# Reading substitutions in a minibinder against a mannose PTS component

The target is the PTS system mannose-specific EIIBCA component from Bacillota, possibly just one domain of it.

Target sequence: MNISSIMSKNIIFLGLSASSREEAVRTMADGMVQYGYVSDKEKYLAAVRERENEGTTGIGFGVAIPHGKSDGVKSPCLAYARLAAPVDWNSFDGKPVTSVFLIGVPEKNAGNDHLKILIAISKRLMHEDFRQKLAQAATPEEILEVIKSIDE

Starting minibinder: QEDIVMFVKYILRLFIGDYKRDDLFPYLRELFKELKEEVEEDYDPEIVEEIEEVMREEFEKYLKELQ

Here is the predicted structure of the unmutated complex.
Amino acid sequence: MNISSIMSKNIIFLGLSASSREEAVRTMADGMVQYGYVSDKEKYLAAVRERENEGTTGIGFGVAIPHGKSDGVKSPCLAYARLAAPVDWNSFDGKPVTSVFLIGVPEKNAGNDHLKILIAISKRLMHEDFRQKLAQAATPEEILEVIKSIDE
Amino acid sequence: QEDIVMFVKYILRLFIGDYKRDDLFPYLRELFKELKEEVEEDYDPEIVEEIEEVMREEFEKYLKELQ
Repeated sequence: MNISSIMSKNIIFLGLSASSREEAVRTMADGMVQYGYVSDKEKYLAAVRERENEGTTGIGFGVAIPHGKSDGVKSPCLAYARLAAPVDWNSFDGKPVTSVFLIGVPEKNAGNDHLKILIAISKRLMHEDFRQKLAQAATPEEILEVIKSIDE
Repeated sequence: QEDIVMFVKYILRLFIGDYKRDDLFPYLRELFKELKEEVEEDYDPEIVEEIEEVMREEFEKYLKELQ
């Protein structure tokens, strides 16, 4: 799977205002609807909440990876947000979140596209320099350049 | 670094939270392989060994929860 092909600058949000996890995810999902990735926002958001109820997606180090598999998703997509202020996500390390990767995949893609996306992102997120590049990027285009390194 | 060990632990916990189907076992094995290979390039062997132990421990917890 080519991760840079499922993200576009239109679903990259730098400085996203949100006071809660739910607000952050909803705002990012609005973009996914606007740009044609999601056809049923509430069905998709229900899948994301259901996953979050199984255990936090706040993986530590200021990062969260909320995700959902739903018939409300038209095509695999990856949104990114840098939040304007840290948001509580009940993260594994007890720290609030400033970087959010929101993943959507269609239900018909039997099994495993979201897991492949999660593996690919995790391999890069383990590296502090990758996290720093995301934090330092000034434009959605710069975020896309950092994301291209996942595909290498 | 101990930060990379904790990162790996947290990523495994994320994947465990996704578990609802028996078909996750091949992807957990793939995750272990991919993360180990990535770490071996950048970290001392003692850190790599610690990461392998964390991976084994989290996988064993996962298997017990399936009972």

Every structure here, and every rise, fall or lack of change in binding, is computed rather than measured.

## 1. D3S, F7Q and L14W

Q: Could you tell me whether D3S, F7Q and L14W together are likely to hurt the interaction?

A: Yes, the predicted loss is large. In the starting design, our first incumbent, Asp3 touches target Phe61, Phe7 lies against target Ile59, Phe61, Leu125 and Met126, and Leu14 meets target Thr57 and Ile59. The candidate cannot be placed reliably. Polar glutamine may suit that greasy patch poorly, or tryptophan may be too bulky.

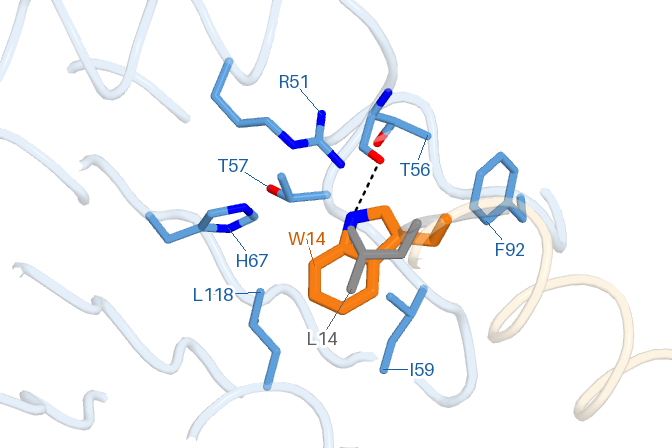
L14W near target Arg51, Thr57 and Ile59, with the old side chain gray, the new one orange and target residues blue. These views use one predicted model apiece and draw its polar contacts as dashes; a bond that most other predictions lack is treated as absent in the text.

## 2. L31E and E34A

Q: Is the candidate with L31E and E34A a gain, a loss or neutral?

A: A predicted loss. On the binder's second helix, Glu31 still touches target Ile119 as leucine does, but sets a charge against a nonpolar side chain. Ala34 gives up glutamate's salt bridge to target Lys123. Either could be responsible.

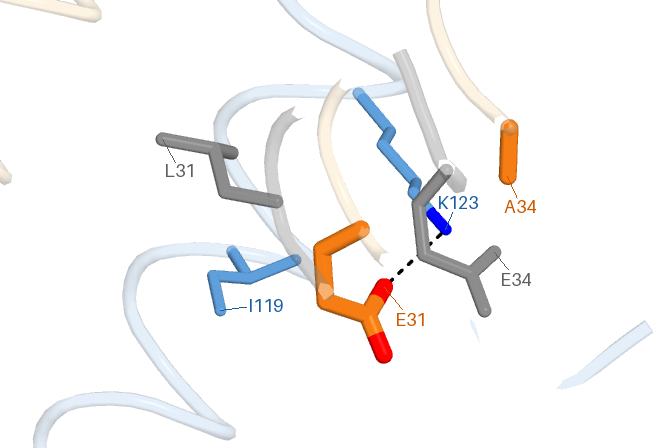
L31E and E34A with target Ile119 and Lys123.

## 3. D3F, I4Y and R13A

Q: How do D3F, I4Y and R13A change affinity?

A: They probably lower it sharply. In the incumbent, these first-helix residues touch target Phe61, Met126 and Phe92, respectively. No dependable bound structure emerges for the candidate, so crowding by the new rings and loss of arginine's contact are both only guesses.

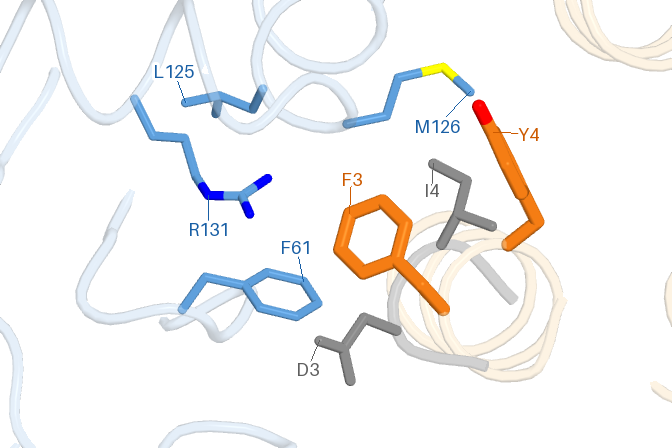
D3F and I4Y near target Phe61, Leu125 and Met126.

## 4. Y10N

Q: Would Y10N make the binder better?

A: Probably not; it looks unchanged. Binder Tyr10 spans target Ile59, Phe61, Phe92 and Asp93. Asparagine keeps Ile59 and Phe92 and hydrogen-bonds to the Ile59 backbone, which may offset the lost ring. The incumbent stays.

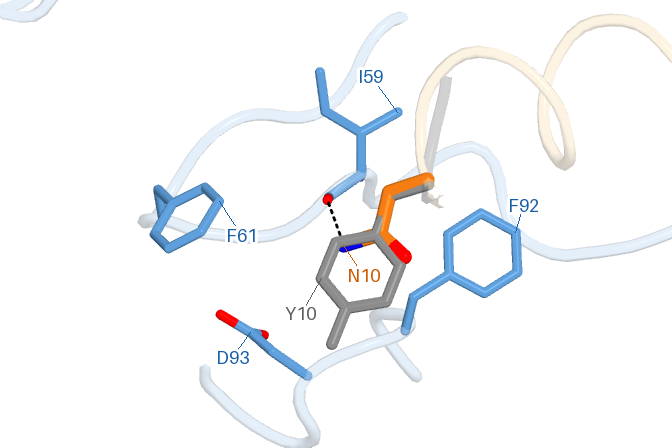
Y10N among target Ile59, Phe61, Phe92 and Asp93.

## 5. F7T, L14I and F15T

Q: Up, down or flat: where do F7T, L14I and F15T take binding?

A: Down, by prediction. Binder Ile14 adds contacts with target Ile65 and Phe92, but Thr7 lets go of target Ile59 and Leu125. Phe15 covers target Leu115, Leu118 and Ile119, whereas Thr15 only grazes Leu115. Small polar residues seem poor replacements for these rings, though neither is tested alone.

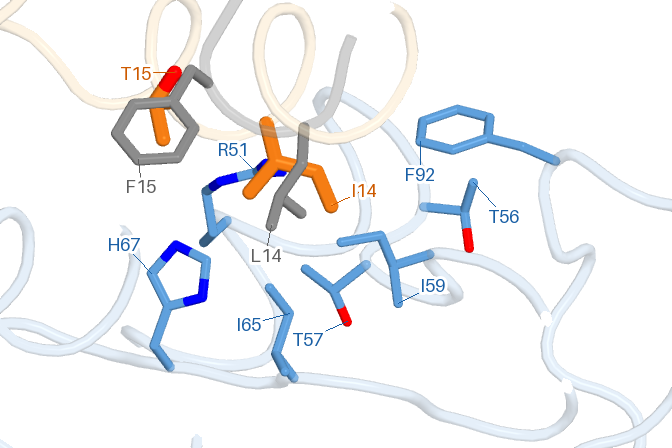
L14I and F15T, with target Thr57, Ile59, Ile65 and Phe92.

## 6. E38Q

Q: Is E38Q likely to hurt the interaction?

A: Yes, it likely does. Binder Gln38 stays against target Lys123 and Met126 but loses glutamate's hydrogen bond to target His127, and binder Leu31 slips off target Ile119. Since the shape hardly changes, the negative charge probably matters beside this basic stretch.

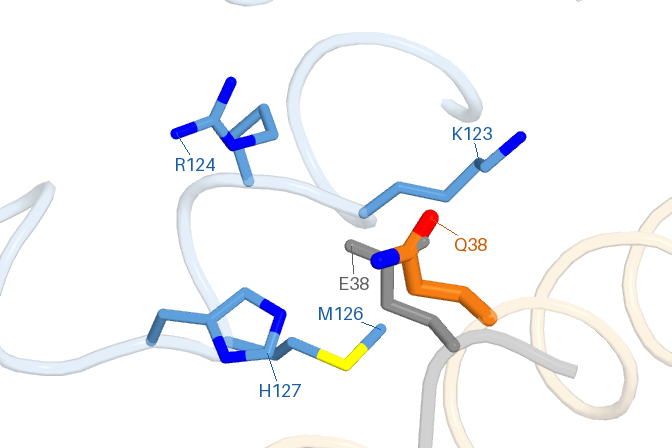
E38Q near target Lys123, Arg124, Met126 and His127.

## 7. Y10G, L14M and L31V

Q: How would you label Y10G with L14M and L31V: gain, loss or neutral?

A: Neutral in the prediction. Binder Gly10 gives up nearly all of tyrosine's contact, while Val31 still touches target Ile119. Flexible Met14 extends beyond leucine's reach to target Ile65, His67 and Leu118. Gains and losses may cancel, and the incumbent stays.

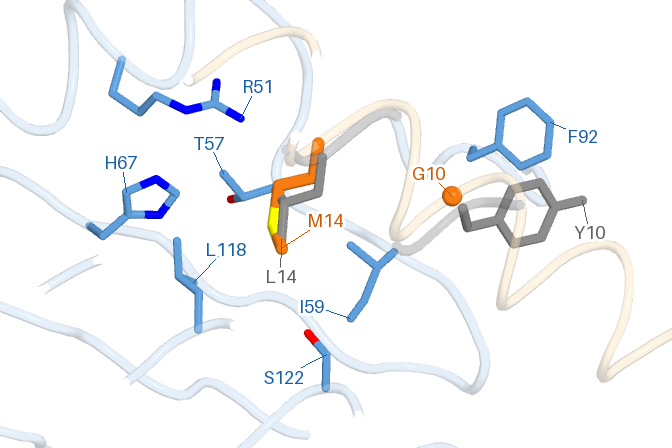
L14M and Y10G near target Ile59, His67, Phe92 and Leu118.

## 8. L31R

Q: How does L31R change affinity?

A: It probably lowers it. Arginine keeps leucine's contact with target Ile119, but binder Phe15 loses target Leu115, and binder Lys20 loses its salt bridge to target Glu54. Both charges have now appeared at position 31 in losing candidates, suggesting a preference for nonpolar side chains.

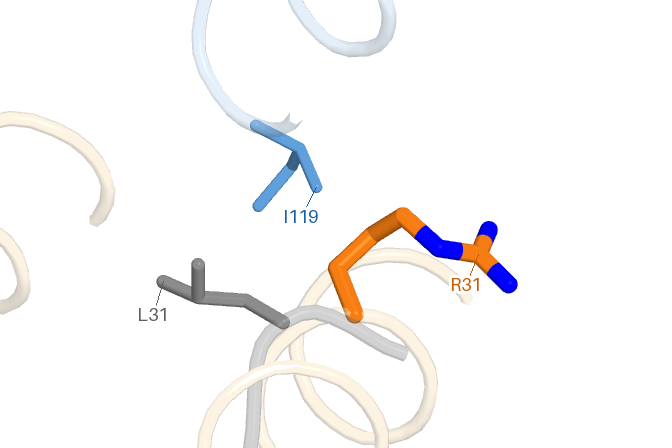
L31R beside target Ile119.

## 9. Y62F

Q: Would Y62F make the binder better?

A: Probably, yes, and this candidate becomes the incumbent. Position 62, on the binder's third helix, has no lasting target contact with or without its hydroxyl. Elsewhere, binder Phe7 reaches target Ser122 and binder Arg21 forms a salt bridge with target Glu54. The effect is presumably indirect; the contacts do not show how it arises.

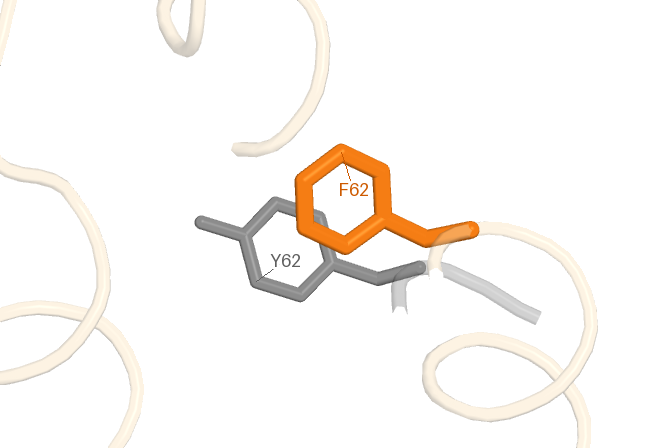
Y62F, with no target residue close enough to draw.

## 10. I11M and D22N

Q: Do I11M and D22N send binding up, down or flat?

A: Flat, as modelled. Binder Met11 keeps isoleucine's contacts with target Ile59 and Ser122 and adds Ile65. Asn22 still touches target Leu115, but lacks aspartate's salt bridge to target Lys69 and hydrogen bond to His114. Extra packing may balance the lost polar links. Neither substitution is kept.

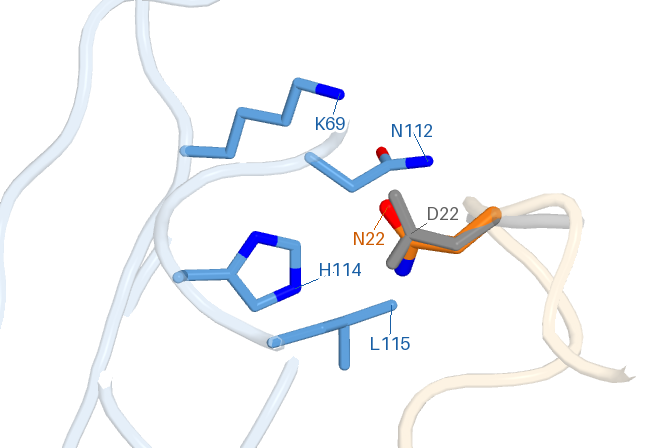
D22N near target Lys69, His114 and Leu115.

## 11. G17R and E38R

Q: Would you expect G17R with E38R to hurt the interaction?

A: Yes, severely, in the prediction. Like the glycine it replaces, binder Arg17 only brushes target Arg51 and Glu54. Arg38 loses glutamate's hydrogen bond to target His127 and brings positive charge near target Arg124. Repulsion would fit the E38Q result, although Arg17 may share the blame.

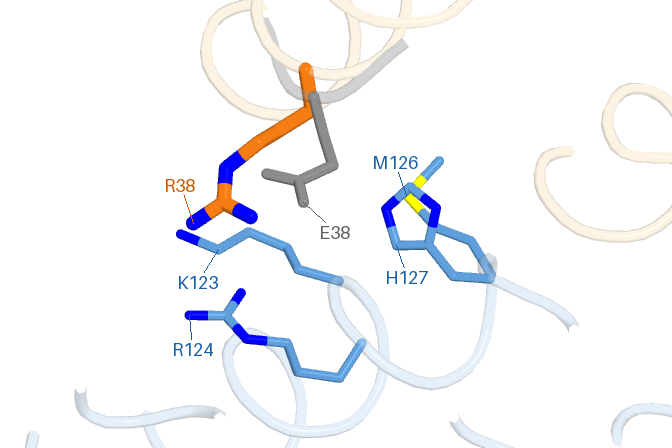
E38R near target Lys123, Arg124 and His127.

## 12. L35S

Q: Gain, loss or neutral: which describes L35S?

A: A large predicted loss. Leu35, on the binder's second helix, rests against target Met126; with serine, no trustworthy binding arrangement is found. A substantial hydrophobic side chain seems necessary here, perhaps to cover the methionine, perhaps also to brace the binder's helices.

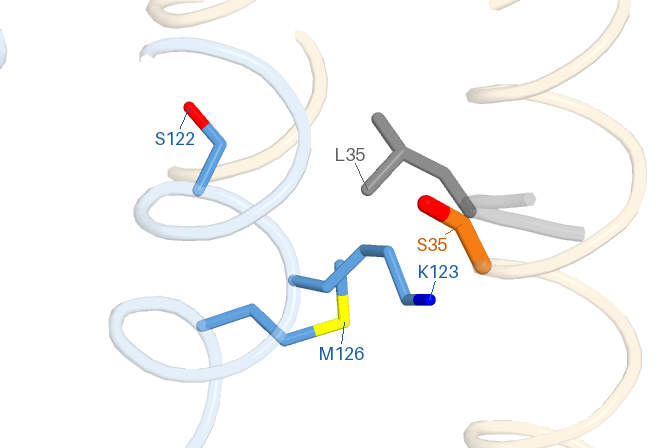
L35S near target Ser122, Lys123 and Met126.

## 13. Y10N, L14M and G17T

Q: What do Y10N, L14M and G17T do to affinity?

A: They probably raise it, and all three join Phe62 in the new incumbent. Binder Asn10 again trades ring contacts for a hydrogen bond to the target's Ile59 backbone. Met14 keeps the backbone hydrogen bond to target Arg51 and adds Leu118. Thr17 settles against target Arg51 and Glu54, which glycine scarcely reaches, and may also steady the helix. Y10N alone looks neutral in candidate 4, but the credit here cannot be divided.

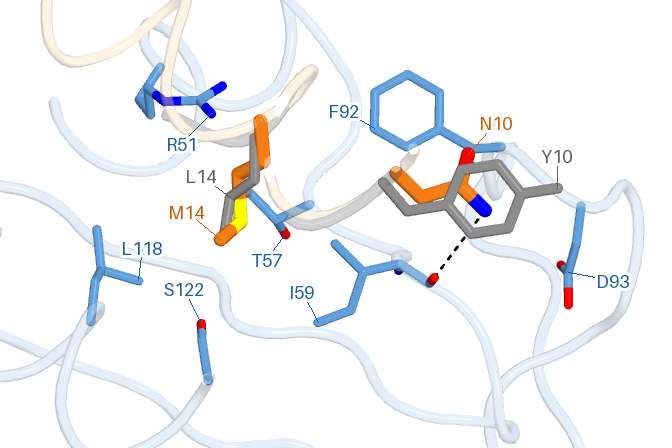
L14M and Y10N near target Arg51, Ile59, Phe92 and Leu118.

## 14. E2K, Y19F and D42S

Q: Would E2K, Y19F and D42S improve the binder?

A: Probably not; it looks worse. Binder Lys2 loses glutamate's contact with target Phe61, while Phe19 touches target Leu115 as tyrosine does. Ser42 keeps aspartate's hydrogen bond to target His127 but not its packing. Binder Val8 and Ile11 also leave target Met126, hinting that the first helix shifts.

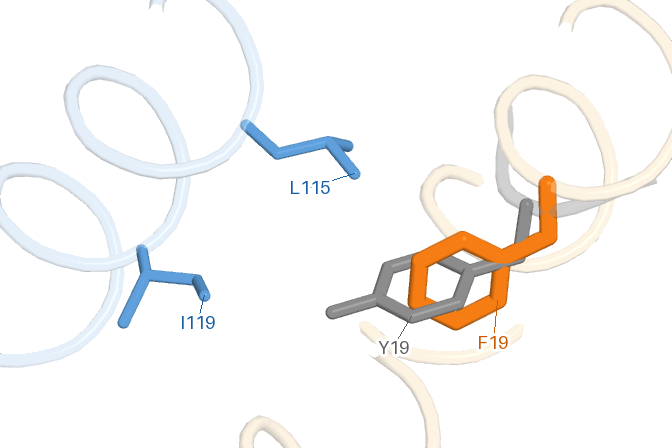
Y19F beside target Leu115 and Ile119.

## 15. F59Y

Q: Up, down or flat for F59Y?

A: Flat, by prediction. The binder's Phe59 sits on the third helix, and neither it nor tyrosine holds a contact with the target. The added hydroxyl seems tolerated, and the incumbent stays.

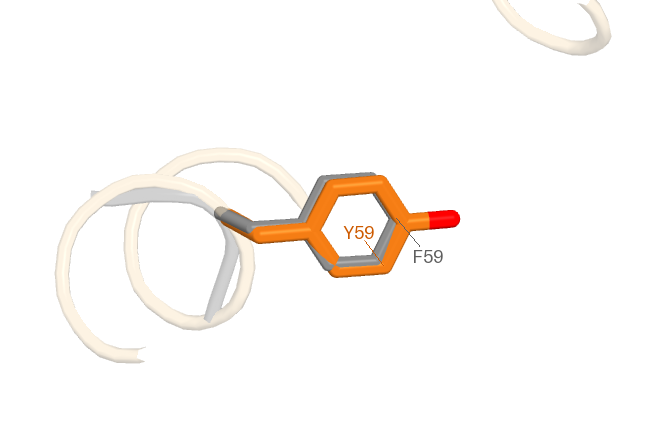
F59Y, with no target residue within drawing range.

## 16. I11V and L35F

Q: Could you say whether I11V with L35F is likely to hurt the interaction?

A: No, it should actually help, and both pass into the new incumbent. The smaller binder Val11 keeps target Ile59 but releases Ser122 and Met126. Phe35 adds target Lys123 to leucine's Met126 contact, and binder Val39 now reaches Met126 too. Valine may make room for the ring, though neither substitution is isolated.

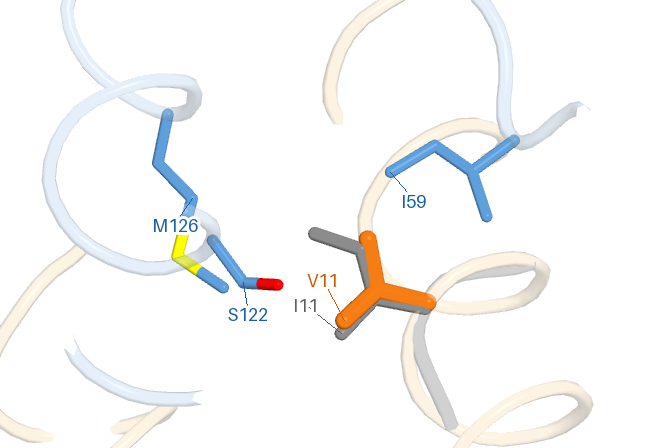
I11V near target Ile59, Ser122 and Met126.

## 17. Q1D and L31V

Q: Which label fits Q1D with L31V: gain, loss or neutral?

A: Loss, as computed. The binder's first residue stays clear of the target either way, and Val31 retains target Ile119. However, binder Met14 loses target Leu118 and Phe15 loses target Leu115. Shorter valine may support these residues less well, but it also appears in neutral candidate 7, so the cause is uncertain.

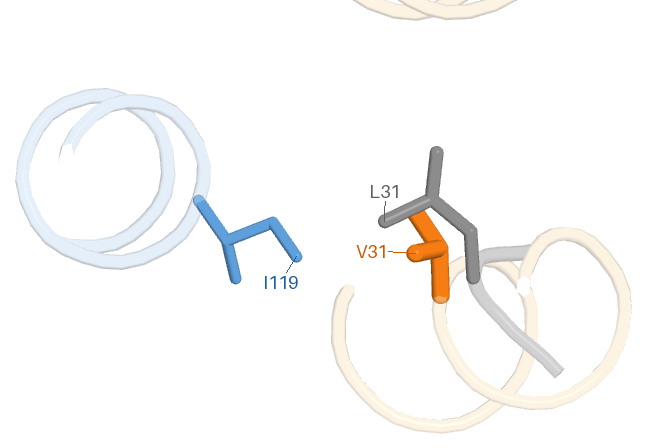
L31V beside target Ile119.

## 18. I16F

Q: How does I16F affect affinity?

A: It probably lowers it. Neither side chain at this first-helix position engages the target steadily. Nearby, binder Phe15 loses target Ser122 and Tyr19 loses target Leu115, while other contacts form. The ring may disturb the binder's own packing, but the contacts give no clear explanation.

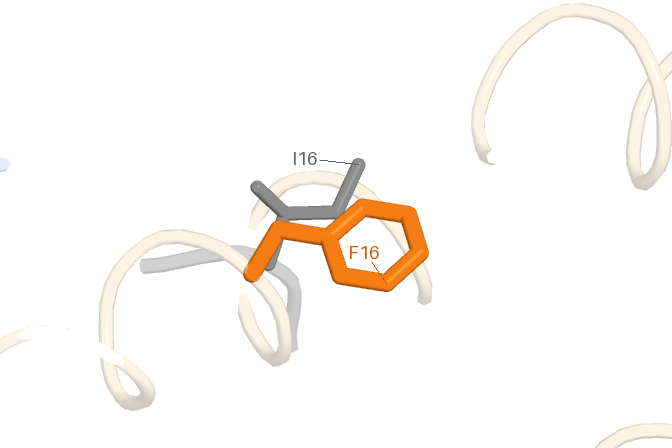
I16F, with no target residue near enough to show.

## 19. I4F and F35Y

Q: Would I4F and F35Y make a better binder?

A: Probably not; it looks much worse. Binder Phe4 touches target Met126 as isoleucine does. Tyr35 keeps phenylalanine's contacts and adds a hydrogen bond to target Ser122, yet binder Val8 loses Met126 and Phe15 loses Ser122. Crowding or a costly buried hydroxyl could outweigh the new bond.

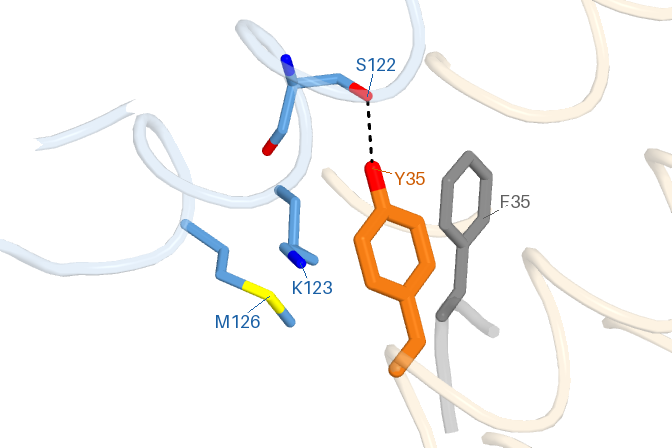
F35Y near target Ser122, Lys123 and Met126.

## What the predictions favor

Candidate 16 is the best design overall, predicted to bind far better than the start through a confidently modelled interface. It carries Y10N, I11V, L14M, G17T, L35F and Y62F.

Final sequence: QEDIVMFVKNVLRMFITDYKRDDLFPYLRELFKEFKEEVEEDYDPEIVEEIEEVMREEFEKFLKELQ

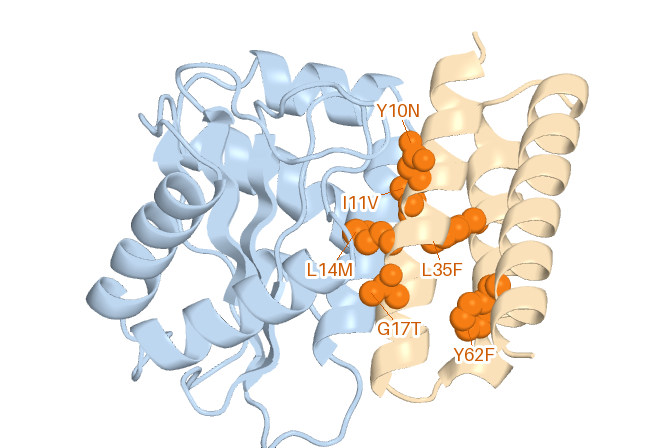
The final complex, with the target pale blue, the binder pale orange and side chains that differ from the start as orange spheres.

The predictions favor a hydrophobic center. Binder Phe7 covers the target's Ile59, Phe61, Leu125 and Met126, while Phe15 covers Leu115, Leu118 and Ile119. Flexible methionine suits position 14, leucine suits 31, and position 35 wants a large nonpolar side chain against target Met126, with phenylalanine there and valine at 11 in the best design. Binder position 10 needs no ring, and threonine fits at 17.

Around that center, the models favor acidic residues facing the target's basic ones: binder Asp18 at Arg51 and His67, Glu34 at Lys123, and Glu38 at Lys123 and His127. Of these, only Glu38 is tested alone. Away from the interface, phenylalanine is preferred at binder position 62 and isoleucine at 16.

On the binder, the predictions argue against charge at 31, serine at 35 and removing the negative charge at 38. Less certainly, because the evidence comes from combined substitutions, they also discourage polar residues at 7 and 15, aromatic rings at 4 and tyrosine at 35.